The target is a ferredoxin from Methanoregula sp., with this sequence: MKVTIDRMQCVSCGSCWDTCPILFVQNAEDSFSEIVPEYQEKGDPATSIILPDTIDCARDAADLCPAAIITIVE

The starting binder is a nanobody of 126 residues: QVQLQESGGGLVQAGGSLRLSCAASGRIFSITQMGWYRQAPGKEREFVATIRDDGIINYADSVKGRFTISRDNAKNTVYLQMNSLKPEDTAVYYCAAVLFEPTPSPRHYRRLSVYWGQGTQVTVSS

The two are predicted to dock like this:
Amino acid sequence: MKVTIDRMQCVSCGSCWDTCPILFVQNAEDSFSEIVPEYQEKGDPATSIILPDTIDCARDAADLCPAAIITIVE
Amino acid sequence: QVQLQESGGGLVQAGGSLRLSCAASGRIFSITQMGWYRQAPGKEREFVATIRDDGIINYADSVKGRFTISRDNAKNTVYLQMNSLKPEDTAVYYCAAVLFEPTPSPRHYRRLSVYWGQGTQVTVSS
Repeated sequence: MKVTIDRMQCVSCGSCWDTCPILFVQNAEDSFSEIVPEYQEKGDPATSIILPDTIDCARDAADLCPAAIITIVE
Repeated sequence: QVQLQESGGGLVQAGGSLRLSCAASGRIFSITQMGWYRQAPGKEREFVATIRDDGIINYADSVKGRFTISRDNAKNTVYLQMNSLKPEDTAVYYCAAVLFEPTPSPRHYRRLSVYWGQGTQVTVSS
């Protein structure tokens, strides 16, 4: 599973990093949601590597995002 | 549907003040958060300030102590008082609201939606 974020549509509500802190963090420079550095594809804050099966909270974060900016690619 | 209308932008000298307003209208059940974001030419949109319905307020570090966000719940309106303005505050300022929707989509477990305004230009001259 891979995760992408349309970060420029983020409203910084905190839902994703409250729900799935292992995968999401608030970027300190722009305050928008980003993929934690460990899981970033090529350093891209908007795109994850292929995630381990143990990171299933990503689906909950996508479902709860009020802007619907988090996409799960199977 | 819900519409957001910003007002109060304009041209001001450095050190001056402006007050932005953003009124939400239409079919509004409950607003959980309102906020301000800005985009300067050639730059990415950035966070400015948010105010939640529980009273929690957040500011970008670059505006703390100079900007104050507030809301009038009876009018579904959020304000941004901008003091000690600097040329680097020049941007289009956008309002956004996060609303609780009483009838989420049957395909998704979603209860919240976000709406954006059209933006208001703030220009700070040196």

The site centers on two target loops, one carrying V11, S12 and C13, the other P66 and A67. Binder Q33 and Y37 hydrogen bond to the backbone of target V11, while binder V98, L112 and V114 gather around target P66. Numbering runs sequentially along each chain and follows no antibody scheme.

All structures here are computed, so read every effect on binding as a prediction rather than a measurement. Mutations are always in the binder, and each variant is compared with the parent sequence, the best design up to that point.

What does T32I, in CDR1, do? The calculation is essentially indifferent, and the parent sequence stays. Neither threonine nor the more hydrophobic isoleucine keeps a steady contact with the target, although binder F47 gains one with target F32.

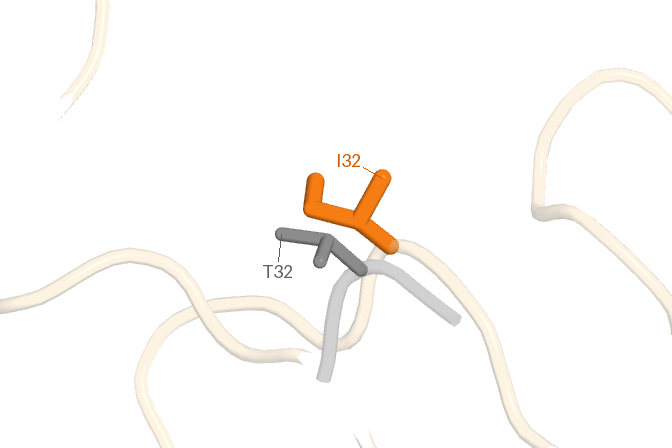
T32I has no target residue near enough to draw; close-ups show old side chains in gray, new ones in orange and target residues in blue. Throughout, dashed lines are the polar contacts of just the one model drawn; the discussion ignores those that don't recur across predictions.

Does a larger side chain in CDR3, through S113Y, make a difference? It is expected to help, and the variant becomes the parent sequence. Tyrosine only grazes target P66, as serine did, but neighboring binder V114 gains a backbone-to-backbone hydrogen bond with that proline. The benefit may therefore come from how the main chain sits.

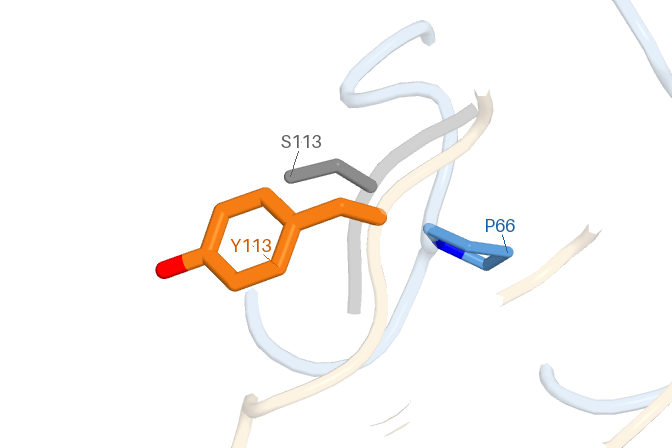
S113Y is shown beside target P66.

How do V98I, R110Q and Y113R fare together? Their predicted effect is negative, and they are dropped. In the parent sequence, binder V98 rests on target P66, binder Y113 brushes it, and binder R110 lies against target D63 and L64. The variant cannot be placed reliably on the target, so there are no new contacts to tell us which CDR3 mutation matters.

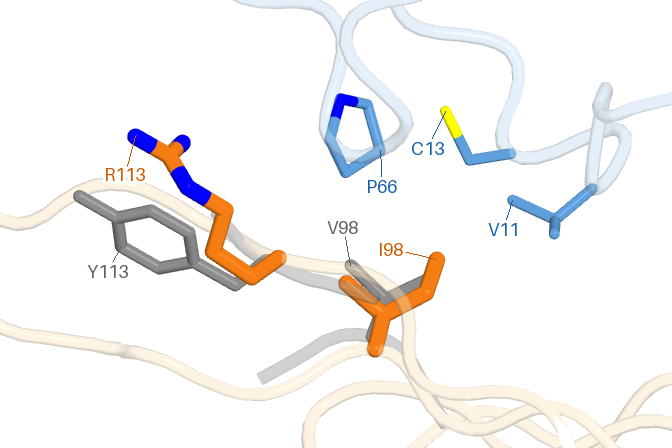
V98I and Y113R appear with target V11, C13 and P66.

What about I56T, Y109G and Y113S? The predicted effect is about neutral, so none is kept. Position 56 in CDR2 has no steady contact either way, and position 113 still skims target P66. Glycine gives up the packing of binder Y109 on target L64, while binder H108 gains contact with target D60 and a hydrogen bond to target D63. These changes may offset each other.

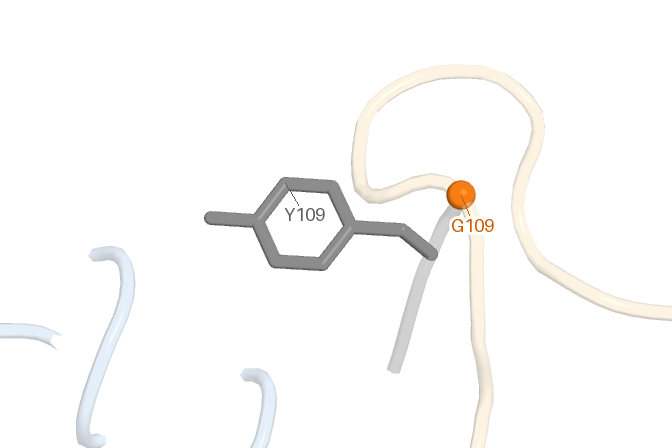
Y109G is shown with the old binder laid onto the new pose.

What follows from V98Y, L112I and Y113W? This variant is strongly disfavored by the calculation and is discarded. Binder V98 and L112 both press on target P66 in the parent sequence, with binder Y113 at its edge. No trustworthy pose emerges afterward. Larger rings could crowd the proline, but that is only an inference.

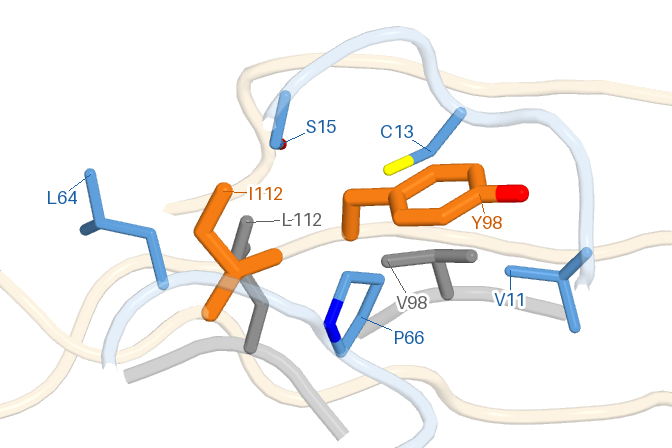
L112I and V98Y are drawn with target V11, C13, S15, L64 and P66.

How does CDR3 respond to A96K, Y109T and L112D? The set is expected to hurt badly and is not retained. Before mutation, binder A96 just reaches target V11, and binder Y109 and L112 lean on target L64 and P66, respectively. The variant's placement is uncertain. Two new charges near nonpolar surface may be costly, since burying a charge strips away its water.

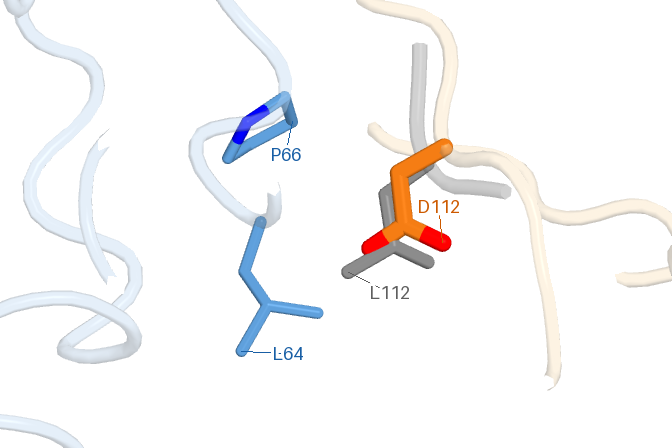
L112D is laid onto the earlier design's pose, near target L64 and P66.

And if the mutations are V98W, Y109M and R110Y? The predicted effect is strongly negative, leaving the parent sequence in place. The original side chains cover target P66, L64 and D63, and their replacements yield no dependable pose. Tryptophan may be too large for the valine's space, though its effect cannot be separated from the other two.

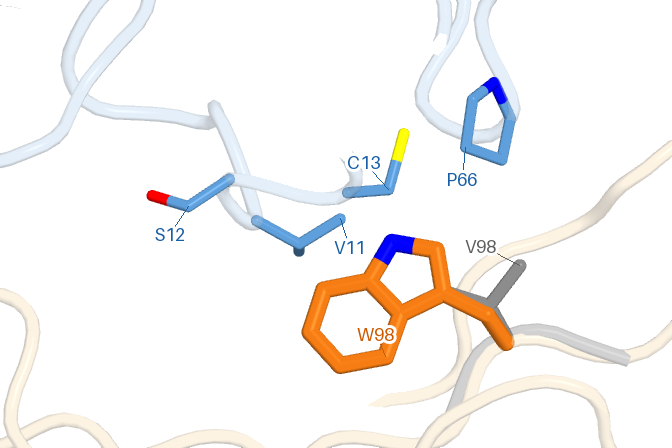
V98W is laid onto the earlier design's pose, with target V11, S12, C13 and P66.

What happens with T50F in CDR2 plus R110F and L112N in CDR3? The calculation has no clear preference, and the parent sequence is unchanged. Binder F50 packs against target S12 and S31, where threonine only brushed target V11. Binder N112 keeps contact with target P66, reaches target C13 and hydrogen bonds to target S15, but position 110 lets go of target D63 and L64.

The pose also shifts. Among other changes, binder Y37 moves its hydrogen bond from the backbone of target V11 to that of C10, and binder E44 ends up near the like-charged target D6. New contacts have to be weighed against what they displace.

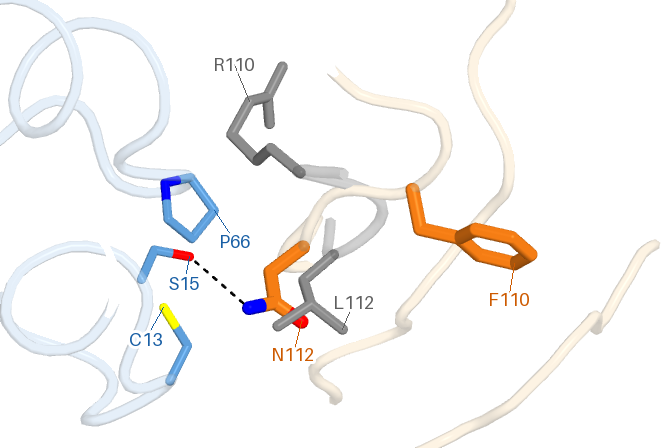
L112N and R110F appear with target C13, S15 and P66, with the old binder laid onto the new pose.

What comes of R52F and N58Q in CDR2, with F100E in CDR3? The variant is strongly favored by the calculation, and all three mutations enter the parent sequence. Phenylalanine settles against target C13, which arginine hardly reached, and an aromatic ring is a good partner for a sulfur-containing side chain. Glutamine, one methylene longer than asparagine, makes a new hydrogen bond to target Q26. Position 100 has no steady contact before or after, while binder H108 picks up target L64. The CDR2 contacts are plausible causes, but this variant alone cannot divide the credit.

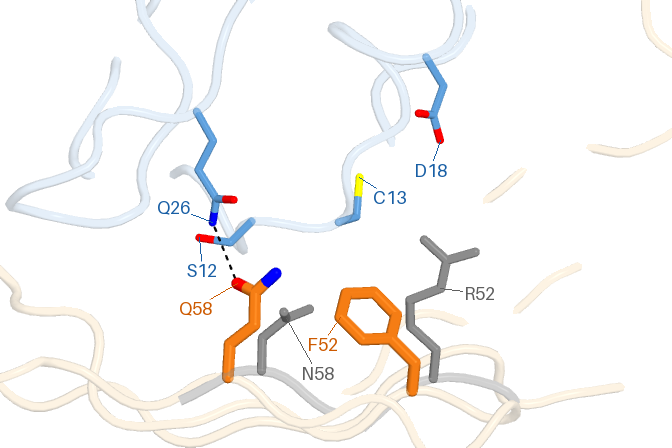
R52F and N58Q are shown with target S12, C13, D18 and Q26.

Does T32F on its own change anything? It is expected to hurt considerably and is set aside. Neither side chain holds a steady contact with the target, yet the binder adopts a different pose. The local contacts do not explain the result.

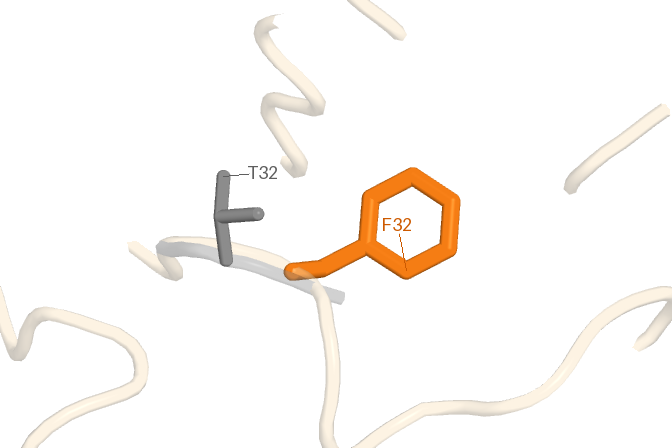
T32F is shown with the old binder laid onto the new pose.

What if Q58N restores the original asparagine? The predicted effect is large and negative, so glutamine stays. The hydrogen bond to target Q26 disappears, as does the packing of binder H108 on target L64. This single mutation isolates position 58. Since both side chains end in an amide, reach is the likely difference.

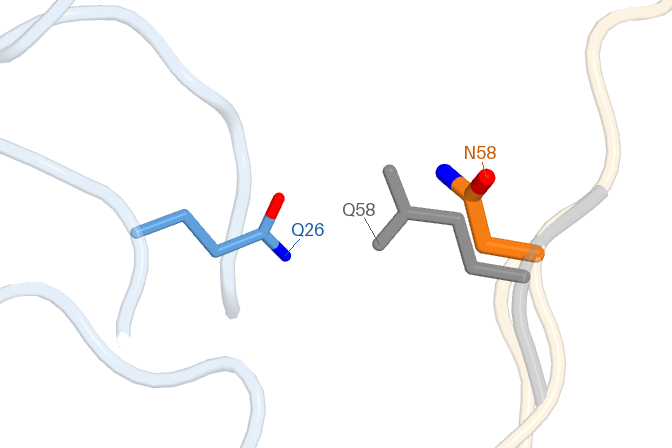
Q58N is drawn with target Q26.

How do F29Y and T32F in CDR1 perform alongside L112A? The combination is favored by the calculation and becomes the parent sequence. Position 29 still has no steady contact, binder F32 now lightly touches target C13, and the small alanine preserves packing on target P66. These modest changes do not identify a cause. T32F was strongly disfavored alone, so its effect appears to depend on the mutations that accompany it.

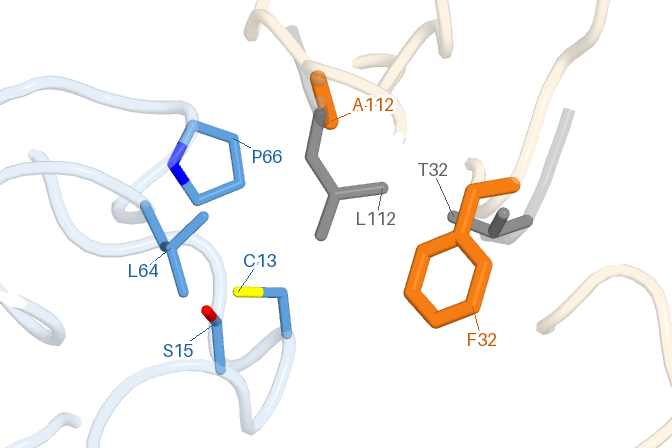
L112A and T32F appear with target C13, S15, L64 and P66.

Where do Q33D, V98I and Y113A lead? They are expected to hurt a great deal, and none is carried forward. Aspartate loses the glutamine's hydrogen bond to the backbone of target V11 and scarcely reaches target C13. Isoleucine extends its contacts from target P66 to V11 and C13 as well, while position 113 remains marginal. The shorter, charged aspartate is a reasonable suspect, although it is not tested alone.

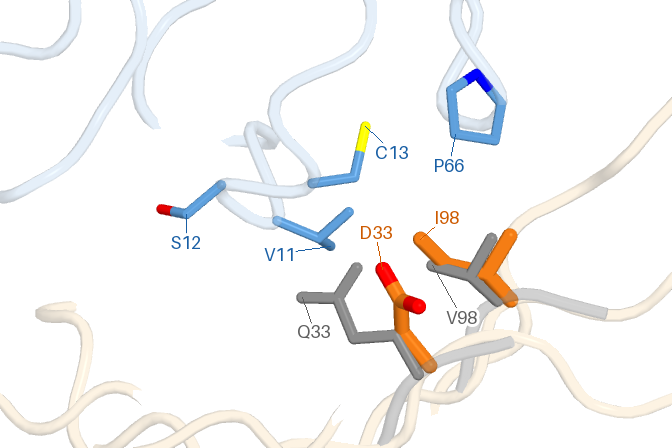
V98I and Q33D are shown with target V11, S12, C13 and P66.

What is the effect of V98L, R111Y and V114F? The calculation strongly disfavors them, and the parent sequence stands. There, binder R111 hydrogen bonds to the backbone of target D63, binder V98 meets target P66, and binder V114 nestles among target V11, P66 and A67. The variant has no reliable pose. Enlarging both valines may overfill this region, and losing the arginine could also contribute.

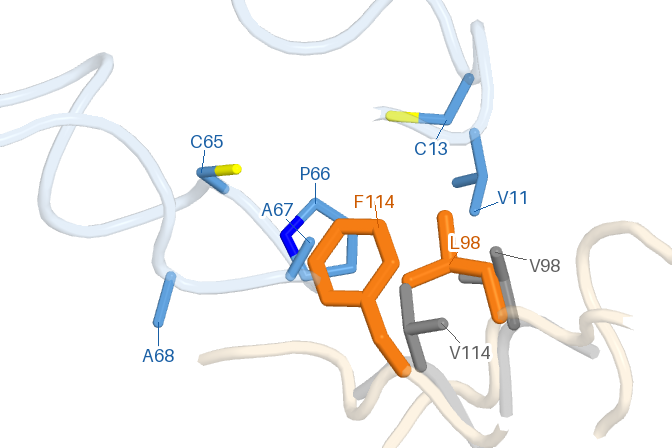
V114F and V98L are laid onto the earlier design's pose, with target residues including V11, P66 and A67.

How does threonine compare with glutamine in Q58T? Its predicted effect is negative, and glutamine is retained. The hydrogen bond to target Q26 is lost, with no steady contact in its place. Threonine is polar but, like asparagine, is probably too short to span the gap.

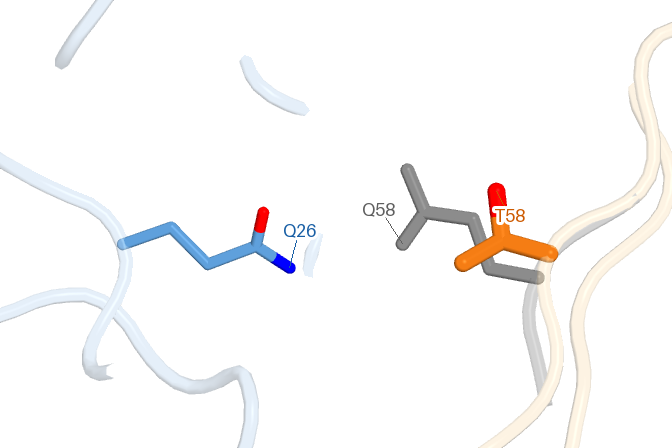
Q58T is drawn with target Q26.

What do F52Y, R111I and A112V do as a group? They are heavily disfavored by the calculation and are not adopted. In the parent sequence, these positions meet target C13, the D63 backbone and P66, respectively. Isoleucine cannot make a side-chain hydrogen bond as arginine can, and the other mutations add a hydroxyl or bulk at packing sites. Without a credible pose for the variant, the cause remains open.

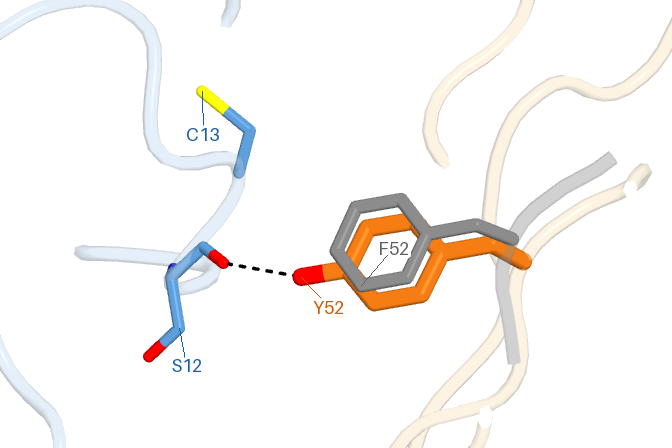
F52Y is shown with target S12 and C13.

The best design overall carries F29Y, T32F, R52F, N58Q, F100E, L112A and S113Y. It is strongly favored over the start by the calculation, and its interface is predicted with confidence.

Its sequence is: QVQLQESGGGLVQAGGSLRLSCAASGRIYSIFQMGWYRQAPGKEREFVATIFDDGIIQYADSVKGRFTISRDNAKNTVYLQMNSLKPEDTAVYYCAAVLEEPTPSPRHYRRAYVYWGQGTQVTVSS

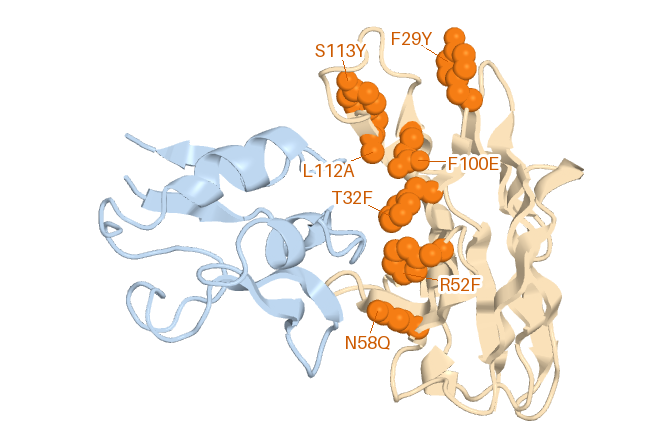
The whole final complex shows the target in pale blue and the binder in pale orange, with side chains that differ from the start as orange spheres.

For this target, the predictions favor a compact nonpolar surface around target V11 and P66, supplied by binder Y37, V98, A112, V114 and W116. Beside it, binder F47 covers target S12, S31 and F32, and a phenylalanine at binder position 52 lies against target C13.

They also favor well-placed hydrogen bonds. The clearest case is glutamine at binder position 58, which reaches target Q26 where shorter polar residues do not. The favored design also bonds to the target backbone, through binder Q33 and Y37 at target V11, binder R111 at target D63, and the main chain of binder V114 at target P66.

The predictions argue against shortening binder Q58 or introducing T32F alone. Larger side chains at binder positions 98 and 114, charges at 33, 96 and 112, and replacement of R111 also appear only in disfavored variants, but those warnings are less certain because each mutation comes with others.